# Nanobody edits against a Planococcaceae DUF7147 protein

A lysine stands out at this site on the DUF7147 domain-containing protein from Planococcaceae: it projects from a strand, among hydrophobic neighbours, toward acidic and aromatic side chains of a nanobody binder.

Target sequence: MMIQRFIELGEGYGDIYELRELITSNQQRFMHGFVFVSTNPQGQDVLSIAAAFKPASEGNFMPIYLCREGIPMDSKRLAVFEEIVTKLGHTPIKMEVKHSSIYADKKFYHSHLISVLRLNHYIPPMQ

Starting nanobody: QVQLQESGGGLVQAGGSLRLSCTTSGFTFGGYDMSWFRQAPGEEREFVGEIWGGGGKTRYADSVKGRFTISRDNAKNTFYLQMNSLKTEDTAVYYCARQGWRRAFSRNPEDYDPWGQGTQVTVSS

Folding the sequences together gives this model.
Amino acid sequence: MMIQRFIELGEGYGDIYELRELITSNQQRFMHGFVFVSTNPQGQDVLSIAAAFKPASEGNFMPIYLCREGIPMDSKRLAVFEEIVTKLGHTPIKMEVKHSSIYADKKFYHSHLISVLRLNHYIPPMQ
Amino acid sequence: QVQLQESGGGLVQAGGSLRLSCTTSGFTFGGYDMSWFRQAPGEEREFVGEIWGGGGKTRYADSVKGRFTISRDNAKNTFYLQMNSLKTEDTAVYYCARQGWRRAFSRNPEDYDPWGQGTQVTVSS
């Protein structure tokens, strides 16, 4: 069975550079880059940024690394992400998702994101 | 080969409605962000609205917000522009275009490829 999990990266601007290193070091396993757009309680659109990877050679684990929600729409972090993903011949995939504040905890929020990706066929269905 | 074809243009009185269609072929329609642009004589192409490939989010230029609605039918590889409460200033050639692969967000015509051939919309007073 394939296991799919969101792994949140560290807080602050350094998170995109951690993501860049993960993508660069694992280019052959890189599947998709995502830009998730949500509306915060103040009515502002904010982003989170994610990269999904195939399992390591004989593994069954598909990590999805996440730069935390709250990134401004016209940010340097988005520009860095666009450069990385397009260098590999991929297009950032935009998706509207629900804001994390709507969920009781992080696990429910991550389950929502997994469901969105499965329903849109970006990752395999079922665990 | 990738193709975009607009249809549904015509003459309509101010206050009226019109629906444009953009039929696509030669690429996976549901994976791309698509936009409508328009161009009046002597003017540059102007962004009208977009629909995202992932999840179907729509966004519009301020000049048409609340009057125009974009939708799509993935089974028909077609997306639509429903234009209501039309004004004479909406007179233009309307184009559909596919957003290019380099930017997550753009309203600049230079970031779109390919383009349809355009369909004329004329709003009479």
């Amino acid at each position: 069975m394939m296991i799919q999990r969101f792994i949140e990266l560290g807080e602050g601007y350094g998170d995109i550079y951690e993501l860049r290193e993960l993508i660069t070091s694992n280019q052959q396993r890189f599947m998709h880059g995502f830009v998730f757009v949500s509306t915060n309680p103040q009515g502002q659109d904010v982003l989170s940024i994610a990269a999904a990877f195939k399992p390591a050679s004989e593994g069954n684990f598909m990590p999805i690394y996440l730069c935390r929600e709250g990134i401004p729409m016209d940010s340097k972090r988005l520009a860095v992400f666009e450069e990385i993903v397009t260098k590999l011949g991929h297009t950032p995939i935009k998706m509207e998702v629900k804001h994390s504040s709507i969920y009781a905890d992080k696990k429910f929020y991550h389950s929502h994101l997994i469901s969105v990706l499965r329903l849109n066929h970006y990752i395999p269905p079922m665990q | 080969q990738v193709q975009l074809q607009e249809s549904g243009g015509g003459l309509v009185q101010a206050g009226g409605s019109l629906r444009l269609s953009c039929t696509t072929s030669g690429f996976t329609f549901g994976g791309y962000d698509m936009s409508w642009f328009r161009q009046a004589p002597g003017e540059e192409r102007e962004f009208v609205g977009e629909i995202w490939g992932g999840g179907g989010k729509t966004r519009y230029a301020d000049s048409v917000k609340g009057r125009f609605t974009i939708s799509r039918d993935n089974a028909k590889n077609t997306f639509y522009l429903q234009m209501n409460s039309l004004k004479t200033e909406d007179t233009a050639v309307y184009y559909c275009a596919r957003q290019g692969w380099r930017r997550a967000f753009s309203r600049n015509p230079e970031d779109y490829d390919p383009w349809g051939q355009g369909t004329q919309v004329t709003v009479s007073s």

All structures and binding outcomes here are computational estimates, and none has been measured. Numbering is sequential along each chain, not by an antibody scheme. Every edit is on the binder, and each mutant is compared with the parent sequence, the best design so far. Edits carry forward only where stated.

## F105S

F105 in CDR3 rests against target V35, V37, L47, M73, L78 and the lysine, K94. What does serine do here?

Prediction: Binding is greatly impaired. No reliable pose emerges, probably because a small polar side chain cannot cover this hydrophobic patch.

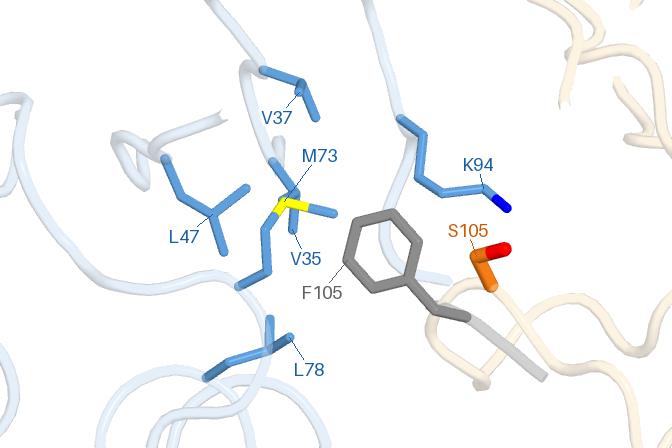
F105S overlaid on the parent pose, with the old side chain gray, the new one orange, and target V35, V37, L47, M73, L78 and K94 blue. Only one of the repeated predictions is pictured each time, with dashes for its possible hydrogen bonds; the text counts only contacts that most of the models share.

## G54S and Q99G

G54 in CDR2 grazes target K94, M95 and Y122, while Q99 in CDR3 hydrogen-bonds to K94. What if both change?

Prediction: The pair is predicted to impair binding severely. The pose is uncertain; losing the hydrogen bond may matter, but neither edit is isolated.

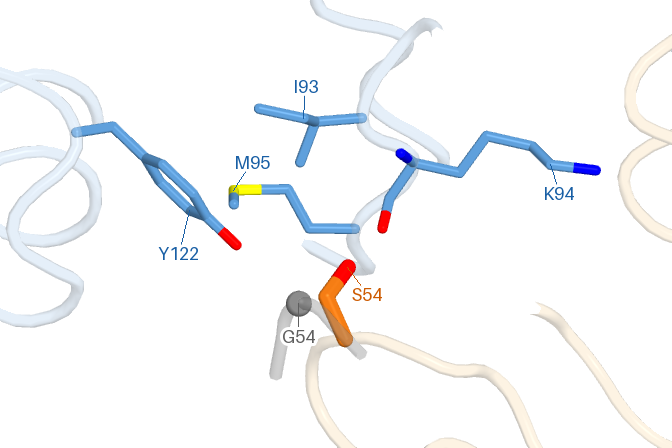
G54S beside target I93, K94, M95 and Y122.

## D33I

D33 in CDR1 lies against target K94 and forms a salt bridge with it. How does isoleucine compare?

Prediction: It is predicted to impair binding. No dependable pose results, and the missing negative charge is a likely cause.

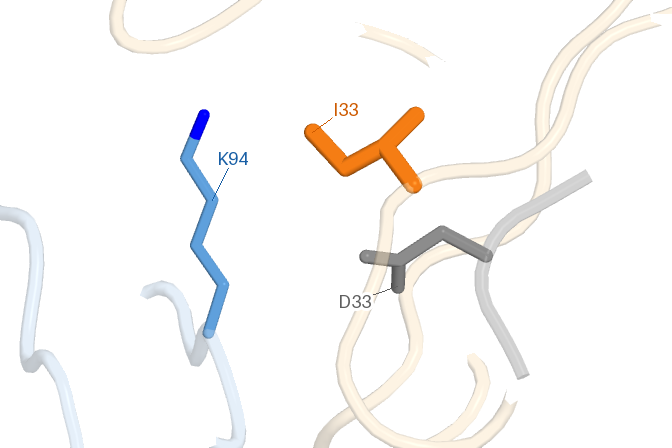
D33I with target K94.

## G54S and R103S

Binder G54 skirts the site, and R103 in CDR3 forms a salt bridge with target E82, on a helix. What follows from serine at both?

Prediction: Modelled binding is impaired. The mutant cannot be placed reliably, and either edit could be responsible.

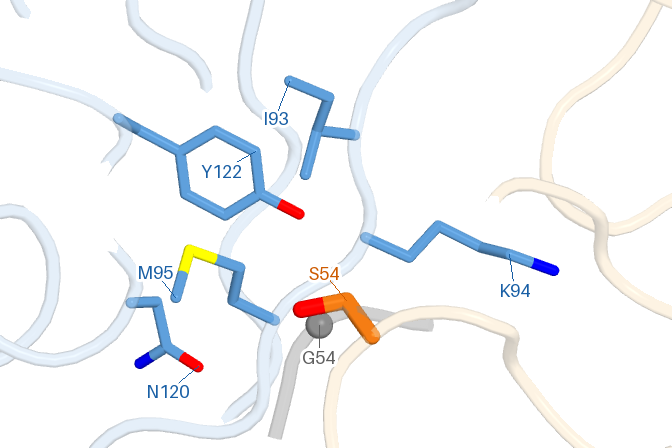
G54S near target K94, M95, N120 and Y122.

## W52G and W101V

W52 in CDR2 covers target V37, K94 and M95. W101 in CDR3 meets target T86, G89 and T91, with a backbone hydrogen bond to T91. What happens with smaller residues?

Prediction: Together they are predicted to impair binding sharply. No clear pose forms, plausibly because so much aromatic surface disappears.

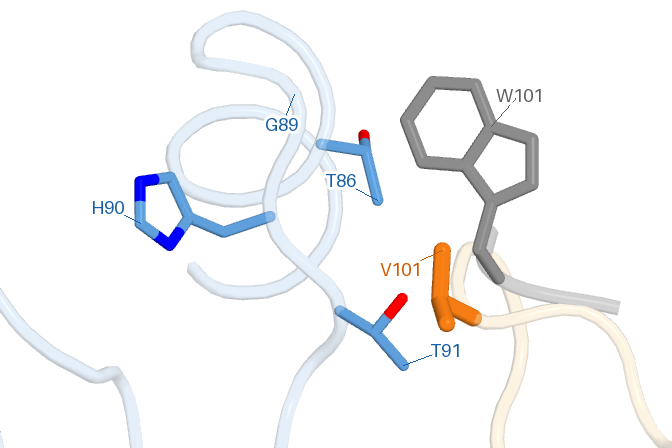
W101V overlaid on the parent pose, with target T86, G89, H90 and T91.

## E50V and W101N

E50 in CDR2 forms a salt bridge with target K94, while binder W101 lies over target T86 and T91. How does this mutant fare?

Prediction: Computed binding is impaired. With the pose unresolved, lost charge and lost packing are both possible explanations.

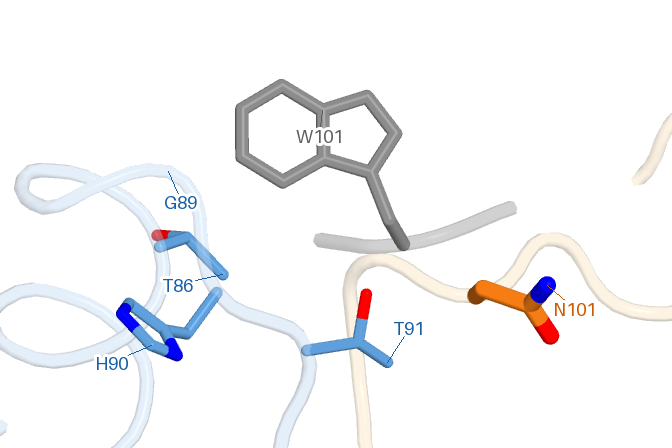
W101N near target T86, G89, H90 and T91.

## E50W

Binder E50 pairs its charge with target K94. What if tryptophan takes its place?

Prediction: The edit is predicted to impair binding greatly. There is no trustworthy pose; the ring removes a charge partner and may also crowd the lysine.

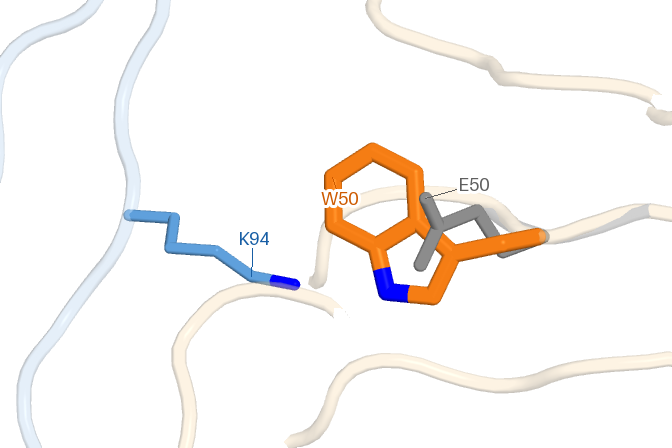
E50W overlaid on the parent pose, with target K94.

## G54R

Binder G54 only brushes target K94, M95 and Y122. What does a long, positive side chain do?

Prediction: Modelled binding is essentially unchanged. R54 hydrogen-bonds to target Y122 and binder R59 meets target M73, but binder E50 and Q99 lose their bonds to K94. The gains and losses may cancel.

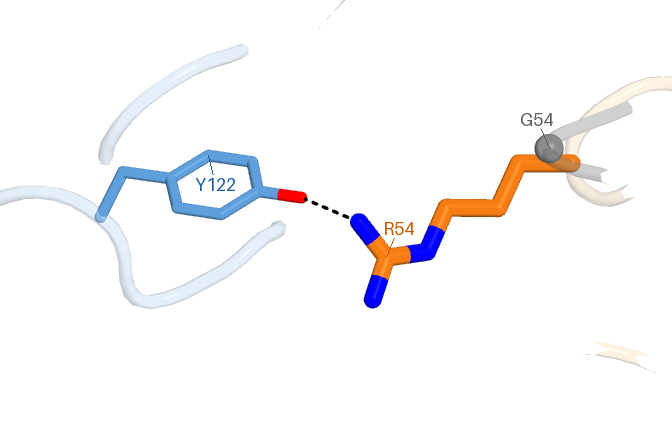
G54R and target Y122, with the old binder overlaid on the new pose.

## F29S and A104V

F29 in CDR1 makes no lasting target contact. A104 in CDR3 touches target K94 and forms backbone hydrogen bonds with E82 and K94. What do these edits bring?

Prediction: They are predicted to improve binding greatly, and both join the parent sequence. V104 keeps alanine's contacts and adds packing against target V35, L78, E82 and P92, while S29 makes no lasting contact. Valine plausibly fills a hollow, though neither edit is tested alone.

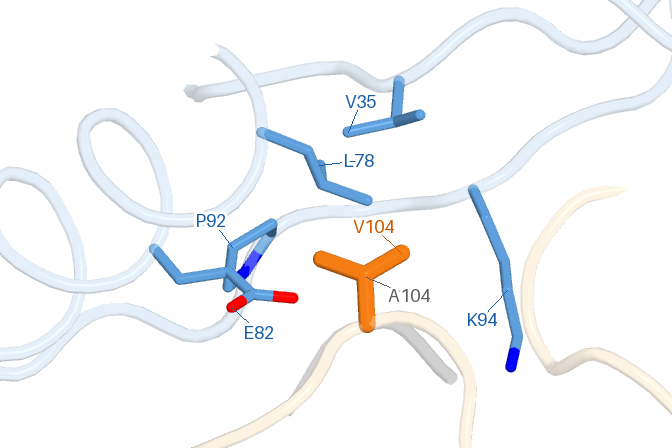
A104V among target V35, L78, E82, P92 and K94.

## G55D

G55 in CDR2 scarcely reaches target M95 and N120. How does aspartate compare?

Prediction: It is predicted to improve binding and enters the parent sequence. D55 rests on target M95 and hydrogen-bonds to the E96 backbone, probably anchoring CDR2. Binder R59 gains a salt bridge to target E96, while binder R103 loses its bridge to E82.

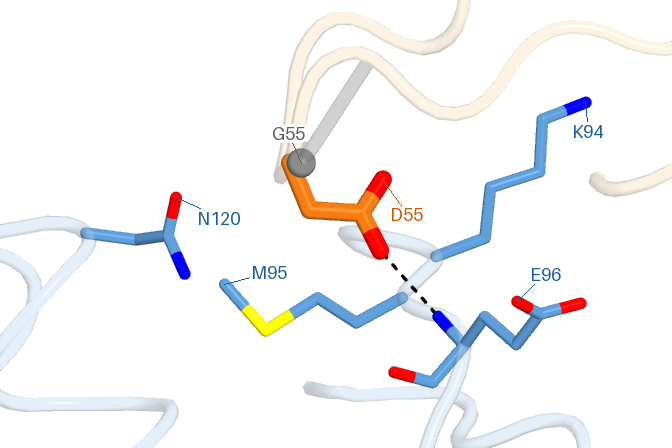
G55D beside target K94, M95, E96 and N120.

## D33E and V104F

Binder D33 pairs with target K94, and binder V104 sits among target V35, L78, E82, P92 and K94. What if both grow?

Prediction: Expected binding is severely impaired. No convincing pose remains. Phenylalanine may overfill the hollow, or glutamate may misplace the charge.

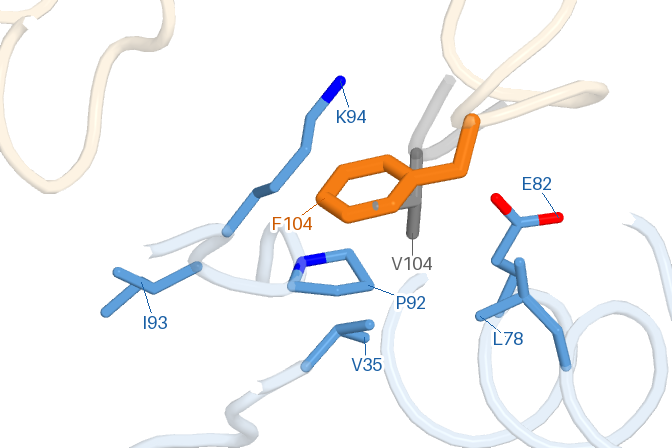
V104F among target V35, L78, E82, P92 and K94.

## V104H

Binder V104 nestles between the target's strands and helix, with backbone bonds to E82 and K94. What does histidine do there?

Prediction: It is predicted to impair binding strongly. H104 still touches target E82 and P92 and keeps the K94 backbone bond, but loses valine's other contacts; binder D33 also stops packing against K94. A larger, polar ring seems ill suited to this hollow.

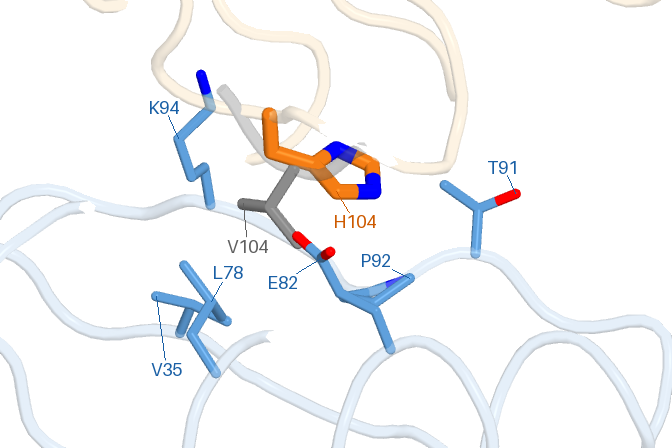
V104H with target V35, L78, E82, P92 and K94.

## G53M and G54N

In CDR2, G53 grazes target Y122, and G54 skims I93, K94, M95, N120 and Y122. What if both gain side chains?

Prediction: Modelled binding is heavily impaired. The pose is uncertain, so contacts offer no explanation. Since position 54 tolerates arginine in an earlier parent sequence, M53 is a suspect, though unproven.

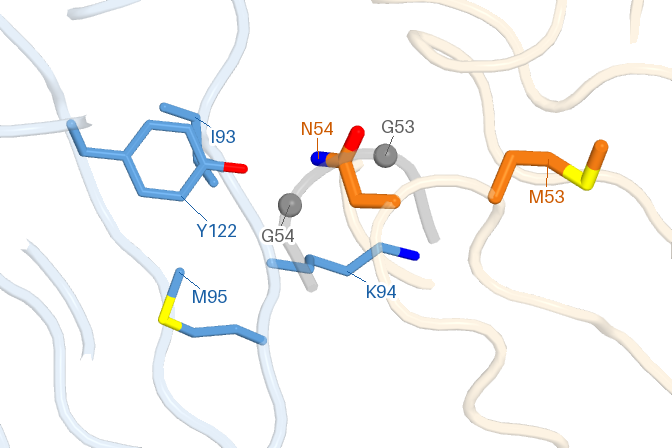
G53M and G54N near target I93, K94, M95 and Y122.

## D55V

Binder D55 contacts target M95 and the E96 backbone. How does valine fare?

Prediction: This edit is predicted to impair binding greatly. V55 makes no lasting contact, probably because its side chain cannot hydrogen-bond. Binder R59 and Q99 lose their bonds to target E96 and K94 respectively, although binder W101 reaches target H90 and R103 regains its E82 bridge.

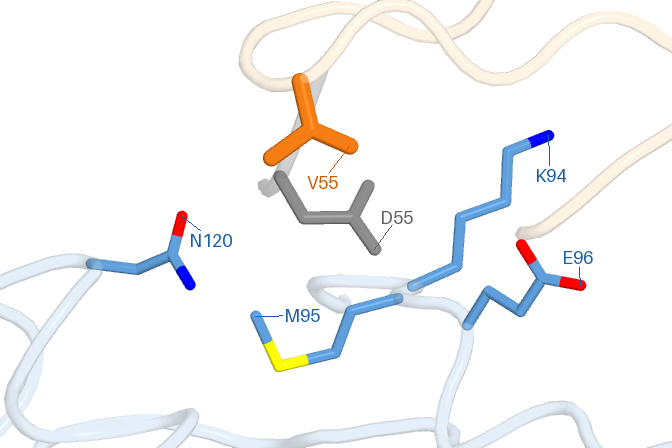
D55V beside target K94, M95, E96 and N120.

## E50D and D55S

Binder E50 pairs with target K94, and binder D55 bonds to the target's E96 backbone. What happens when both shorten?

Prediction: Computed binding is sharply impaired. No reliable pose appears; either side chain may fall short of its partner.

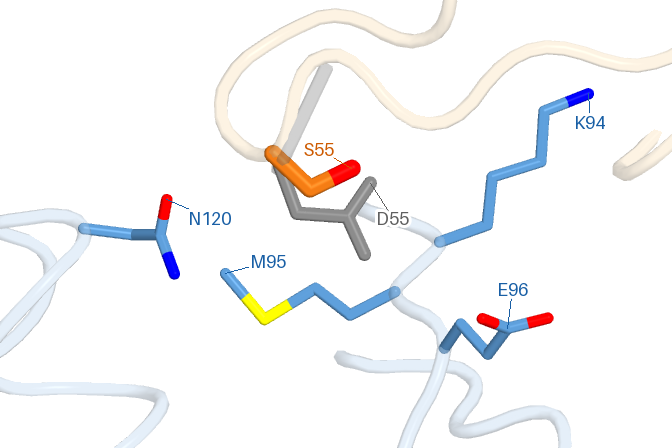
D55S overlaid on the parent pose, with target K94, M95, E96 and N120.

## D55N and R103G

Binder D55 engages target M95 and E96, while binder R103 now only brushes target E82. What does removing both charges do?

Prediction: The pair is predicted to impair binding. N55 keeps aspartate's contacts, G103 still grazes E82, and binder G53 gains a backbone bond to target Y122. However, binder R59 loses its bridge to target E96 and V104 its packing on target V35. These losses may explain the decline, and either edit could cause them.

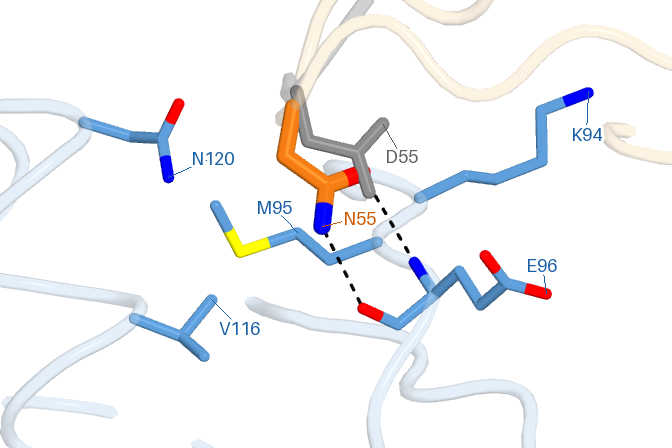
D55N near target K94, M95, E96 and N120.

## D55W

Binder D55 fits against the target strand at M95 and E96. What about tryptophan?

Prediction: It is predicted to impair binding severely. The mutant has no dependable pose, and the ring probably both sacrifices the backbone bond and crowds the site.

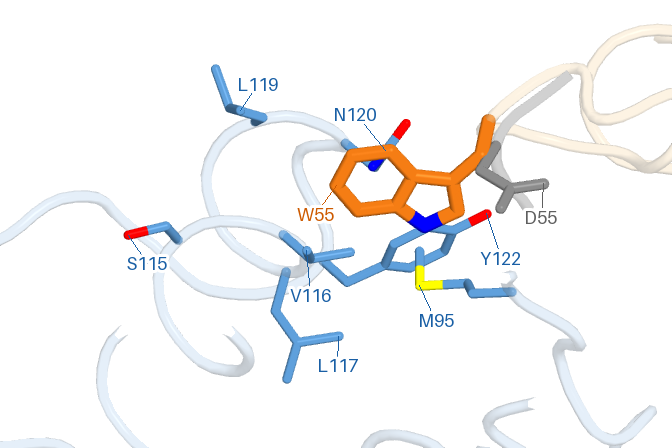
D55W overlaid on the parent pose, with target M95, V116, N120 and Y122.

## What this target wants from a binder

The best design overall carries F29S, G55D and A104V. Its modelled interface is confident, and its predicted binding is far better than that of the starting nanobody.

Final nanobody: QVQLQESGGGLVQAGGSLRLSCTTSGFTSGGYDMSWFRQAPGEEREFVGEIWGGDGKTRYADSVKGRFTISRDNAKNTFYLQMNSLKTEDTAVYYCARQGWRRVFSRNPEDYDPWGQGTQVTVSS

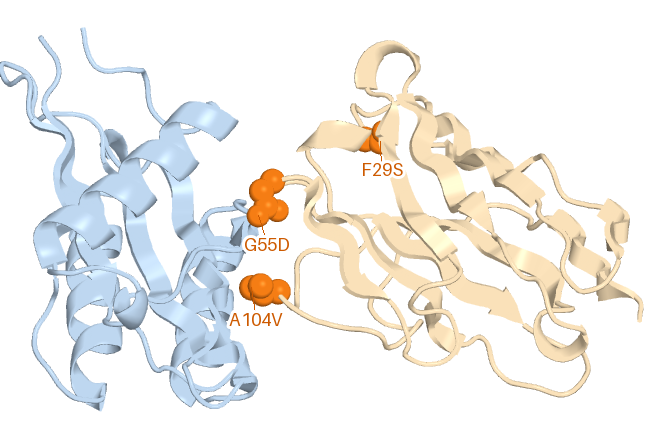
The final complex, with the target pale blue, the binder pale orange and side chains that differ from the start as orange spheres.

The predictions favor surrounding target K94 with the binder's acids D33 and E50 and a hydrogen bond from Q99. They favor aromatic F105 on the hydrophobic patch and a compact, nonpolar valine at 104. Binder W52 and W101 add packing, although they, like Q99, are changed only alongside other edits.

In CDR2, aspartate is the preferred residue tried at 55, where it reaches the target's E96 backbone. Binder K57 and R59 pair with target E96, and R59 also with D45, but neither is varied.

The predictions argue against removing the acids around K94, shrinking the interface aromatics, putting a large ring at binder position 104, or placing a hydrophobic side chain at 55.